# Substitutions in a minibinder against a Chryseobacterium DUF7336 domain-containing protein

Target sequence: MKNFIYTLEHIYRDESHTDCKLLGFFDDLRELERIKNIASKFSGFKDYPHGFTIKKNELDKVHWNVGFHTIVGEIGRDYLPDEDLIDEDTYIAQNLKSIFSISHIYTVDTSTDDERIIGAFSNLVMAEQVVEQLKEQPGFKDYPENFIIDEVELNQLLWTSGF

Starting binder sequence: MSELERRFEKLKKAGYNEENLEELKKAAEKVLEKHPEYEDTFLLINFVLFRMAGMGKRGKEKQKEEVMKLLEKIGEKYKEELRKILEKIFKR

Modelled complex:
Amino acid sequence: MKNFIYTLEHIYRDESHTDCKLLGFFDDLRELERIKNIASKFSGFKDYPHGFTIKKNELDKVHWNVGFHTIVGEIGRDYLPDEDLIDEDTYIAQNLKSIFSISHIYTVDTSTDDERIIGAFSNLVMAEQVVEQLKEQPGFKDYPENFIIDEVELNQLLWTSGF
Amino acid sequence: MSELERRFEKLKKAGYNEENLEELKKAAEKVLEKHPEYEDTFLLINFVLFRMAGMGKRGKEKQKEEVMKLLEKIGEKYKEELRKILEKIFKR
Repeated sequence: MKNFIYTLEHIYRDESHTDCKLLGFFDDLRELERIKNIASKFSGFKDYPHGFTIKKNELDKVHWNVGFHTIVGEIGRDYLPDEDLIDEDTYIAQNLKSIFSISHIYTVDTSTDDERIIGAFSNLVMAEQVVEQLKEQPGFKDYPENFIIDEVELNQLLWTSGF
Repeated sequence: MSELERRFEKLKKAGYNEENLEELKKAAEKVLEKHPEYEDTFLLINFVLFRMAGMGKRGKEKQKEEVMKLLEKIGEKYKEELRKILEKIFKR
């Protein structure tokens, strides 16, 4: 049985900038909608309500198996694993209060800053094992110190400070 | 508007204390009057501060370390003042 979580993001784009803010991870759509409604009243979000984006993601799944890199005819985009990493033996109970997110930061210069949200994981040991496996992959292997494992409470607005 | 100014305006929307951000901006402008070569360092610090605003406790600690590494590129004369301002920003 697969465990799913939802992400809430806000994406703002003008002619020179794209700002993506990850607002939270949710296992309850009603709580997500409540938090989205709260956030929609904050300065910066209320004027761009079309920027809110909800995505459904599998828990304990790697969504990026390569980092940012340049290859012939491609500029490091949209390479997602199709493989289901969750099986019945690794299933974790639905009473999680938090998850562990993995991201990889690629900053080339003052104008290029790429962040890949690799996935959300049910425990730290699994997240650490995933990072170790990914360190050998293109894009990641050149910047192995740029992985971040964060612990994030479910059903909470991440951008609560300063709103 | 300079890119650095744009990034400071963006940080106001990320929930940092506005007085502390203004203090950091003024300190950076003072440094850049004499050492314009440090502009890239301040731009990168602002990238990290923006990412940090949306992270949990573990992620925030990692990004604070990154800010302090960037600060090491700035001359010793200015570093202690900037460190004190940044520490106020981290506590928001």

All structures and binding outcomes here are computed predictions, not measurements.

## Step 1: R58E

Binder R58, in helix 4, hydrogen bonds to the backbone of target I149 and lies against I149 and D150. R58E, applied to this binder, yields a much looser predicted binder, with no reliable placement on the target. Glutamate cannot donate that bond, and its charge probably clashes with the target's D150 and E151.

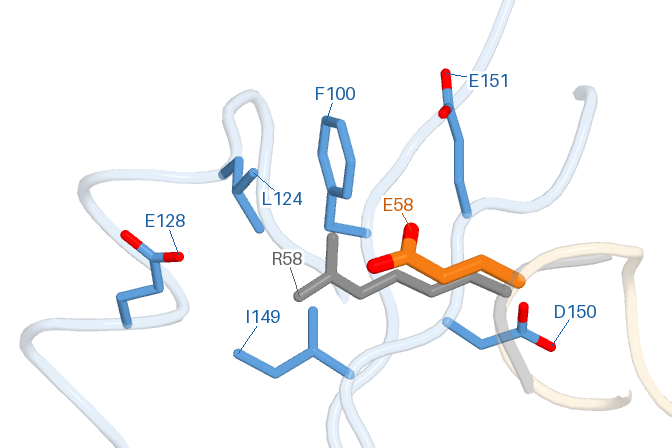
R58E overlaid on the earlier pose near target I149, D150 and E151, with the old side chain gray, the new one orange and target residues blue. Each close-up shows one of several predicted models, with close polar atoms joined by dashes; the discussion ignores those that don't recur across predictions.

## Step 2: R58L

R58L trades the same arginine, and its bond to target I149, for an uncharged side chain. If it goes ahead, the running best is predicted to be the better binder by far. The variant's position is uncertain. Since leucine adds no negative charge, losing arginine's hydrogen bond or positive charge seems costly in itself.

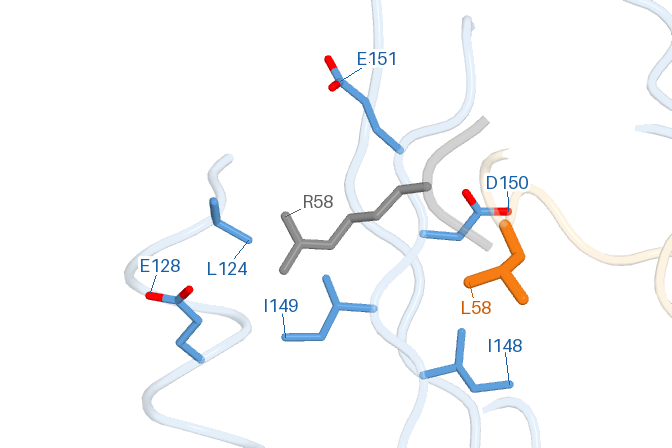
R58L overlaid on the earlier pose near target L124, I149 and D150.

## Step 3: R7L

Binder R7, in helix 1, hydrogen bonds to the backbone of target T110. Grafting R7L onto the running best greatly loosens its predicted grip, leaving no dependable model of the complex. Leucine has no donor in its side chain, which likely removes a tether to this target loop.

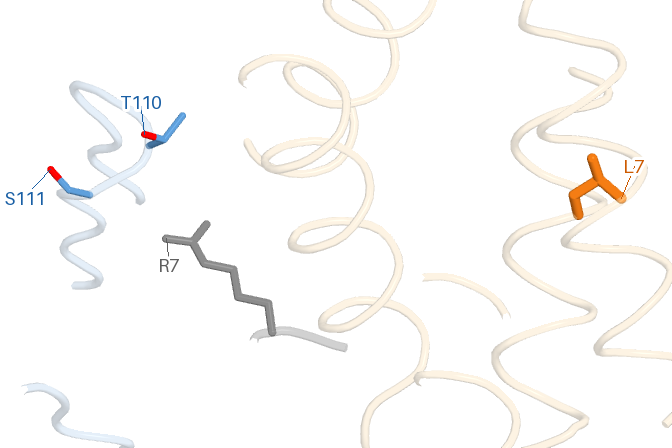
R7L overlaid on the earlier pose near target T110 and S111.

## Step 4: K10Q, G15I and R58P

Binder K10 forms a salt bridge with target D19, G15 grazes target S161 from a loop, and R58 bonds to target I149. Together, K10Q, G15I and R58P yield a far weaker predicted binder with no settled orientation. Proline removes the arginine and may distort helix 4, but the three effects cannot be separated.

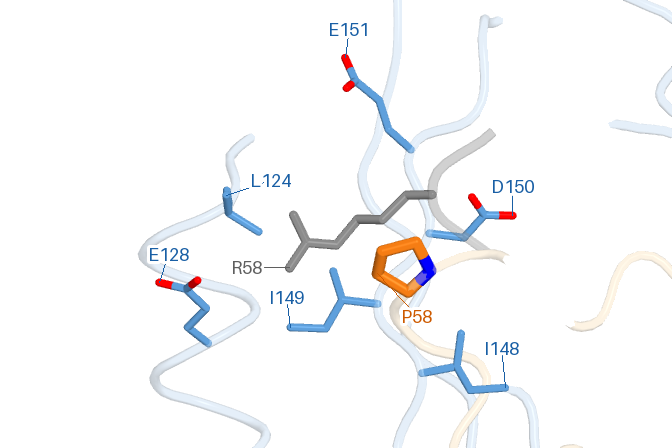
R58P overlaid on the earlier pose near target I148, I149 and D150.

## Step 5: K10H, L44H and G54I

Binder K10 pairs with target D19. In helix 3, L44 rests against target T110, and G54 skims target L22, L158 and W159. With K10H, L44H and G54I, the running best is expected to remain much the better binder. The variant cannot be placed reliably. A polar ring at 44 or crowding at 54 could contribute, though neither is tested alone.

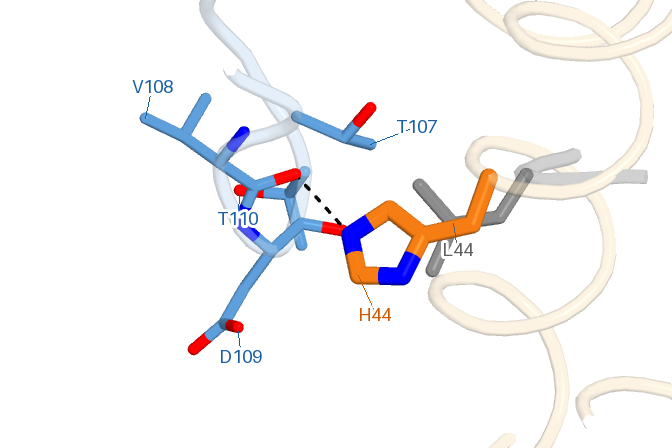
L44H near target T107, D109 and T110.

## Step 6: R7T, A53W and G54E

Binder R7 bonds to target T110, while A53 sits against target W159 and G54 just reaches it. Grafting on R7T, A53W and G54E sharply loosens the modelled grip, and no clear arrangement emerges. Threonine may be too short to reach T110, or the larger residues may crowd W159.

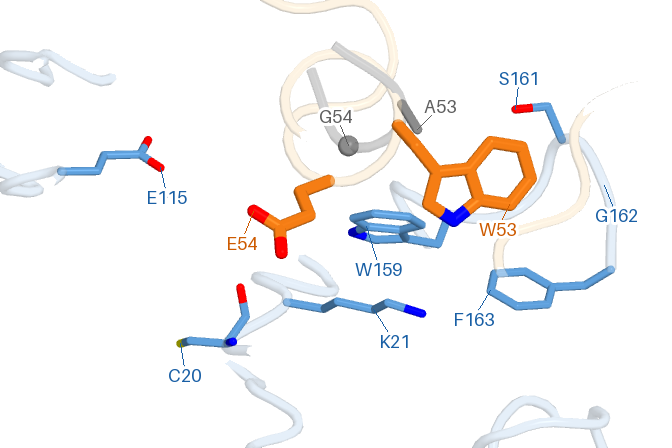
A53W and G54E overlaid on the earlier pose near target K21, W159 and F163.

## Step 7: D40S, M55K and G56K

Binder D40 touches target T110. In the loop after helix 3, M55 brushes target I148 and D150, and G56 bonds to D150 through its backbone. D40S, M55K and G56K yield a much looser predicted binder whose placement is unresolved. Lysines might seem suited to an acidic patch, but the loop may need glycine's flexibility. No substitution is isolated here.

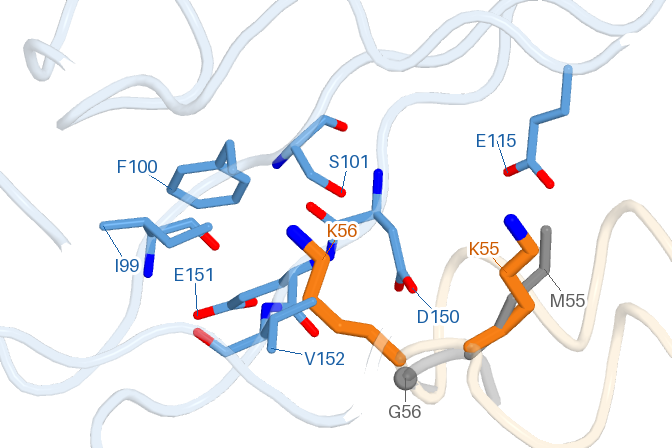
M55K and G56K overlaid on the earlier pose near target E115, D150 and E151.

## Step 8: G59R

Binder G59, early in helix 4, makes a backbone hydrogen bond to target D150. If G59R goes ahead, the running best stays far ahead in predicted binding. No trustworthy complex results. A side chain here probably keeps the backbone from approaching D150, even when its charge is complementary.

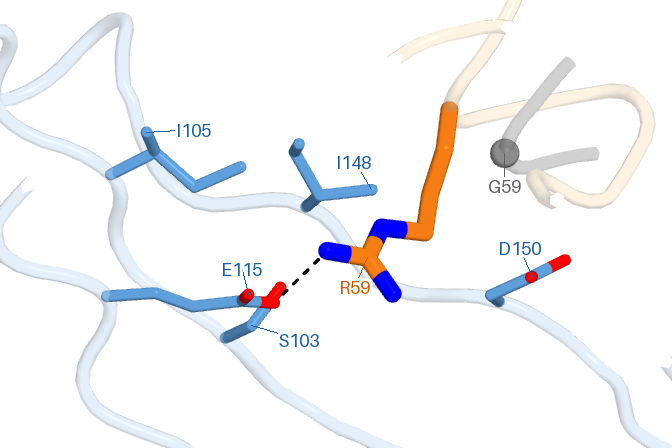
G59R near target E115, I148 and D150.

## Step 9: K57L

Binder K57, in helix 4, has only glancing contact with target D150 and E151. Grafting on K57L loosens the predicted grip, though less severely than the preceding substitutions. The binding position is again uncertain. Such light contact explains little, but lysine may supply longer-range attraction to these acids.

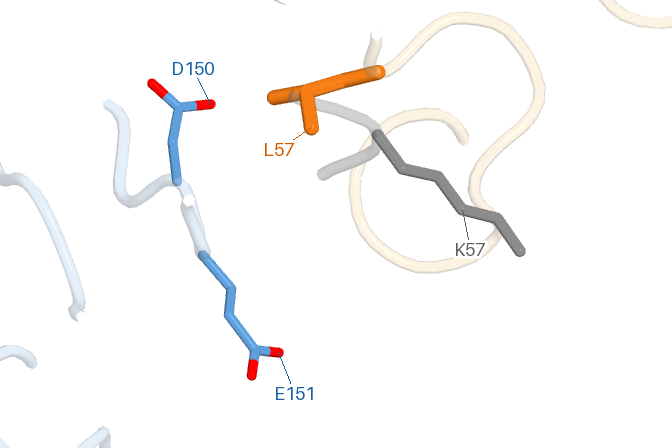
K57L near target D150 and E151.

## Step 10: A14K

Binder A14, in helix 1, nestles against target W159. A14K yields a far looser predicted binder, without a credible docked position. A long, charged side chain likely fits poorly where a methyl group meets the tryptophan.

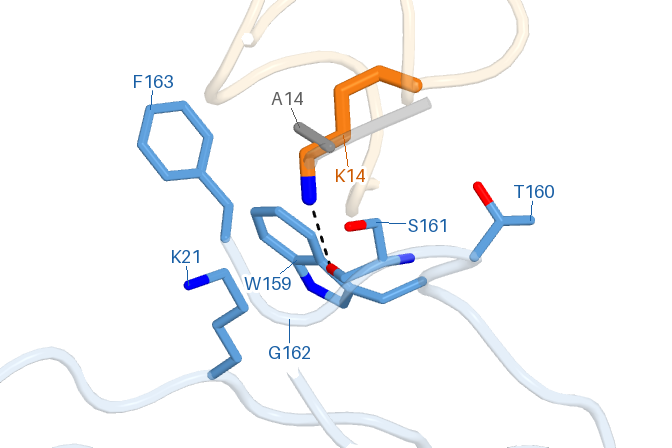
A14K near target K21, W159 and F163.

## Step 11: K10Y

Binder K10 lies along target D19 and forms a salt bridge with it. If K10Y goes ahead, the running best is predicted to be outperformed, so the variant takes its place.

Y10 hydrogen bonds to D19. Elsewhere, binder R58 gains contact with target E151, and binder F50 loses contact with target K21. The salt bridge appears dispensable: tyrosine keeps a polar link while offering a broad ring near the target's aromatic end. Glutamine and histidine were tried here only alongside other substitutions, so they make no clean comparison.

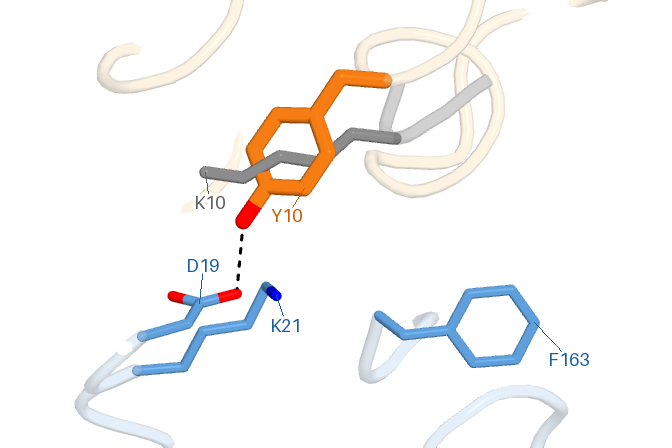
K10Y near target D19, K21 and F163.

## Step 12: L43H

Binder L43, in helix 3, leans on target T110. Grafting L43H onto the running best, which now carries Y10, greatly weakens its predicted hold and leaves its placement in doubt. Leucine probably gives the threonine a snug nonpolar surface that histidine cannot reproduce.

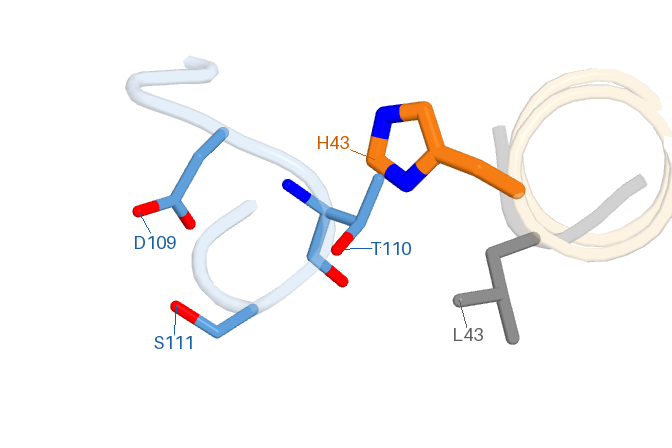
L43H overlaid on the earlier pose near target D109, T110 and S111.

## Step 13: F50Y, R51M and Q63E

Binder F50 touches target W159, R51 lies against target I105 and forms a salt bridge with D113, and Q63 grazes target I148. F50Y, R51M and Q63E yield a much weaker predicted binder with no reliable orientation. Losing the salt bridge and adding an acid near an acidic surface are plausible causes, but neither is isolated.

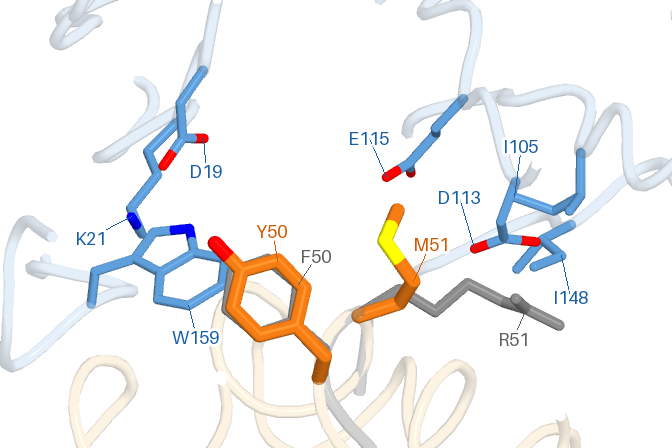
F50Y and R51M overlaid on the earlier pose near target K21, I105, D113 and W159.

## Step 14: R58F

Binder R58 now touches target I149, D150 and E151, still bonding to the I149 backbone. If R58F goes ahead, the running best remains the better predicted binder.

F58 lies against target F100, D150 and E151, and its backbone bonds to D150. The I149 bond disappears, as do binder K13's contacts with target S161 and F163. The ring's packing apparently falls short of replacing arginine's donor groups and charge.

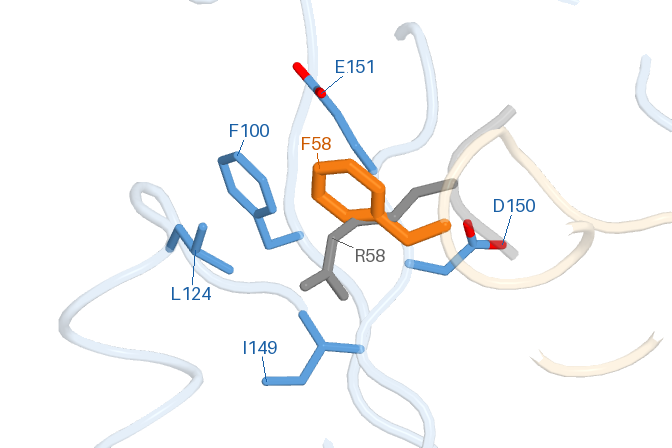
R58F near target F100, I149, D150 and E151.

## Step 15: F47Q

Binder F47, in helix 3, covers the target stretch from T110 to D113. Grafting F47Q onto the running best greatly improves its predicted grip, and the substitution is kept alongside Y10.

Q47 still touches T110 and D113, and it hydrogen bonds to the D113 side chain and the backbone of target D109 and S111. Binder F50 gains contact with target F163 and R51 fits closer against D113, while R58 trades packing with target I149 for L124. The likely lesson is that this polar turn offers hydrogen bond partners that phenylalanine covers but cannot satisfy.

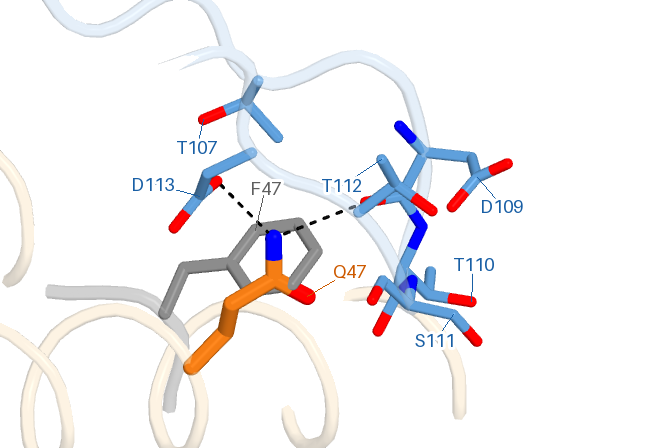
F47Q near target D109, T110, S111 and D113.

## Step 16: G59N

Binder G59 still bonds to target D150 through its backbone. G59N, applied to the running best, yields a far looser predicted binder that cannot be positioned with confidence. With both arginine and the smaller asparagine faring badly, the site probably has little room for a side chain.

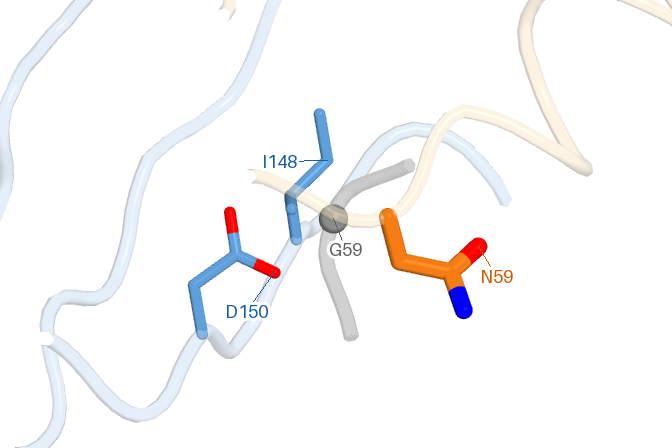
G59N near target I148 and D150.

## Step 17: R7K, Q47H and F50Y

Binder R7 bonds to the target's T110 backbone, Q47 bonds to target D109, S111 and D113, and F50 rests on target F163. If R7K, Q47H and F50Y go ahead, the running best is predicted to be outperformed, and all three are carried forward.

K7 keeps the T110 bond and adds one to S111. H47 gives up the backbone bonds but retains the one to D113 and spans T110 to D113. Y50 hydrogen bonds to target K21 and touches K21, W159 and F163. Binder K13 also engages target S43 and the F163 backbone, while R51 and R58 lose packing with D113 and L124, respectively.

Each new side chain can hydrogen bond, which may suit these polar sites, but none earns the credit alone. F50Y's presence here suggests that its companions caused the loss in step 13, although the background differs.

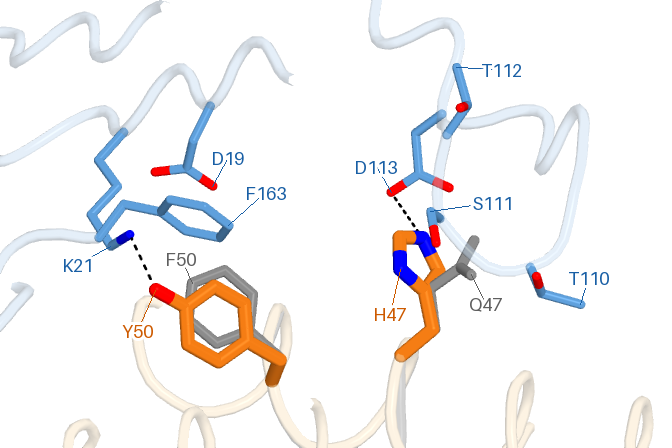
Q47H and F50Y near target K21, T110, D113 and F163.

## Step 18: D40F, L43H and G54M

Binder D40 and L43 both touch target T110, and G54 skims target L158 and W159. Grafting on D40F, L43H and G54M sharply loosens the predicted grip, with no dependable complex. L43H was very harmful alone and may be sufficient, so little can be concluded about the others.

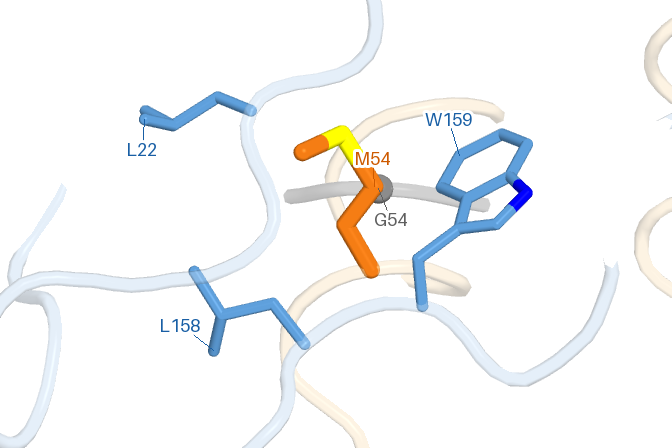
G54M near target L22, L158 and W159.

## The resulting design

The best design comes from step 17 and differs from the start by R7K, K10Y, F47H and F50Y. It is predicted to bind far better, with a confidently modelled interface.

Final binder sequence: MSELERKFEYLKKAGYNEENLEELKKAAEKVLEKHPEYEDTFLLINHVLYRMAGMGKRGKEKQKEEVMKLLEKIGEKYKEELRKILEKIFKR

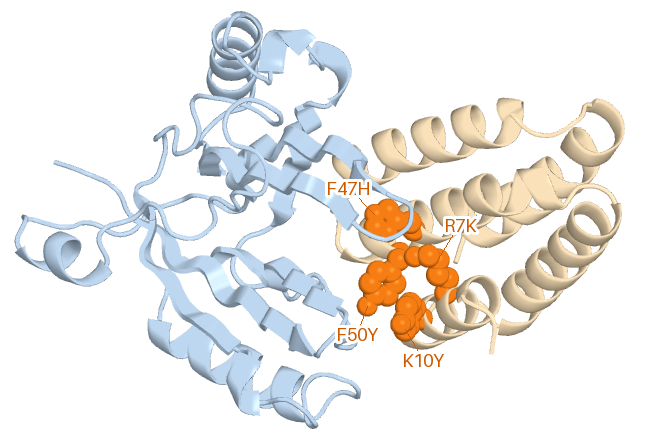
The final complex, with the target pale blue, the binder pale orange and side chains that differ from the start as orange spheres.

## What the target wants from a binder

At the target's T110 to D113 turn, the predictions favor hydrogen bonding supported by packing. Binder position 47 does best with a polar residue such as glutamine or histidine, and position 7 with a long donor such as lysine or arginine. L43 and L44 cradle T110, while R51 pairs with D113 and bonds to target T107.

Around target K21, W159 and F163, the predictions favor aromatic residues at binder positions 10 and 50 and a small one at 14. In the final model, Y10 lies against F163, its earlier bond to target D19 no longer evident, and Y50 bonds to K21. K13 holds the target's terminal loop. Keeping A53 and G54 small is prudent, though they were changed only in combinations.

Along the target's I149 to E151 strand, the predictions favor arginine at binder position 58, lysine at 57 and glycine at 59, with the backbones of G56, R58 and G59 bonding to D150. They argue against stripping positive charge from this patch, adding a side chain at 59, or placing leucine at 7, lysine at 14 or histidine at 43.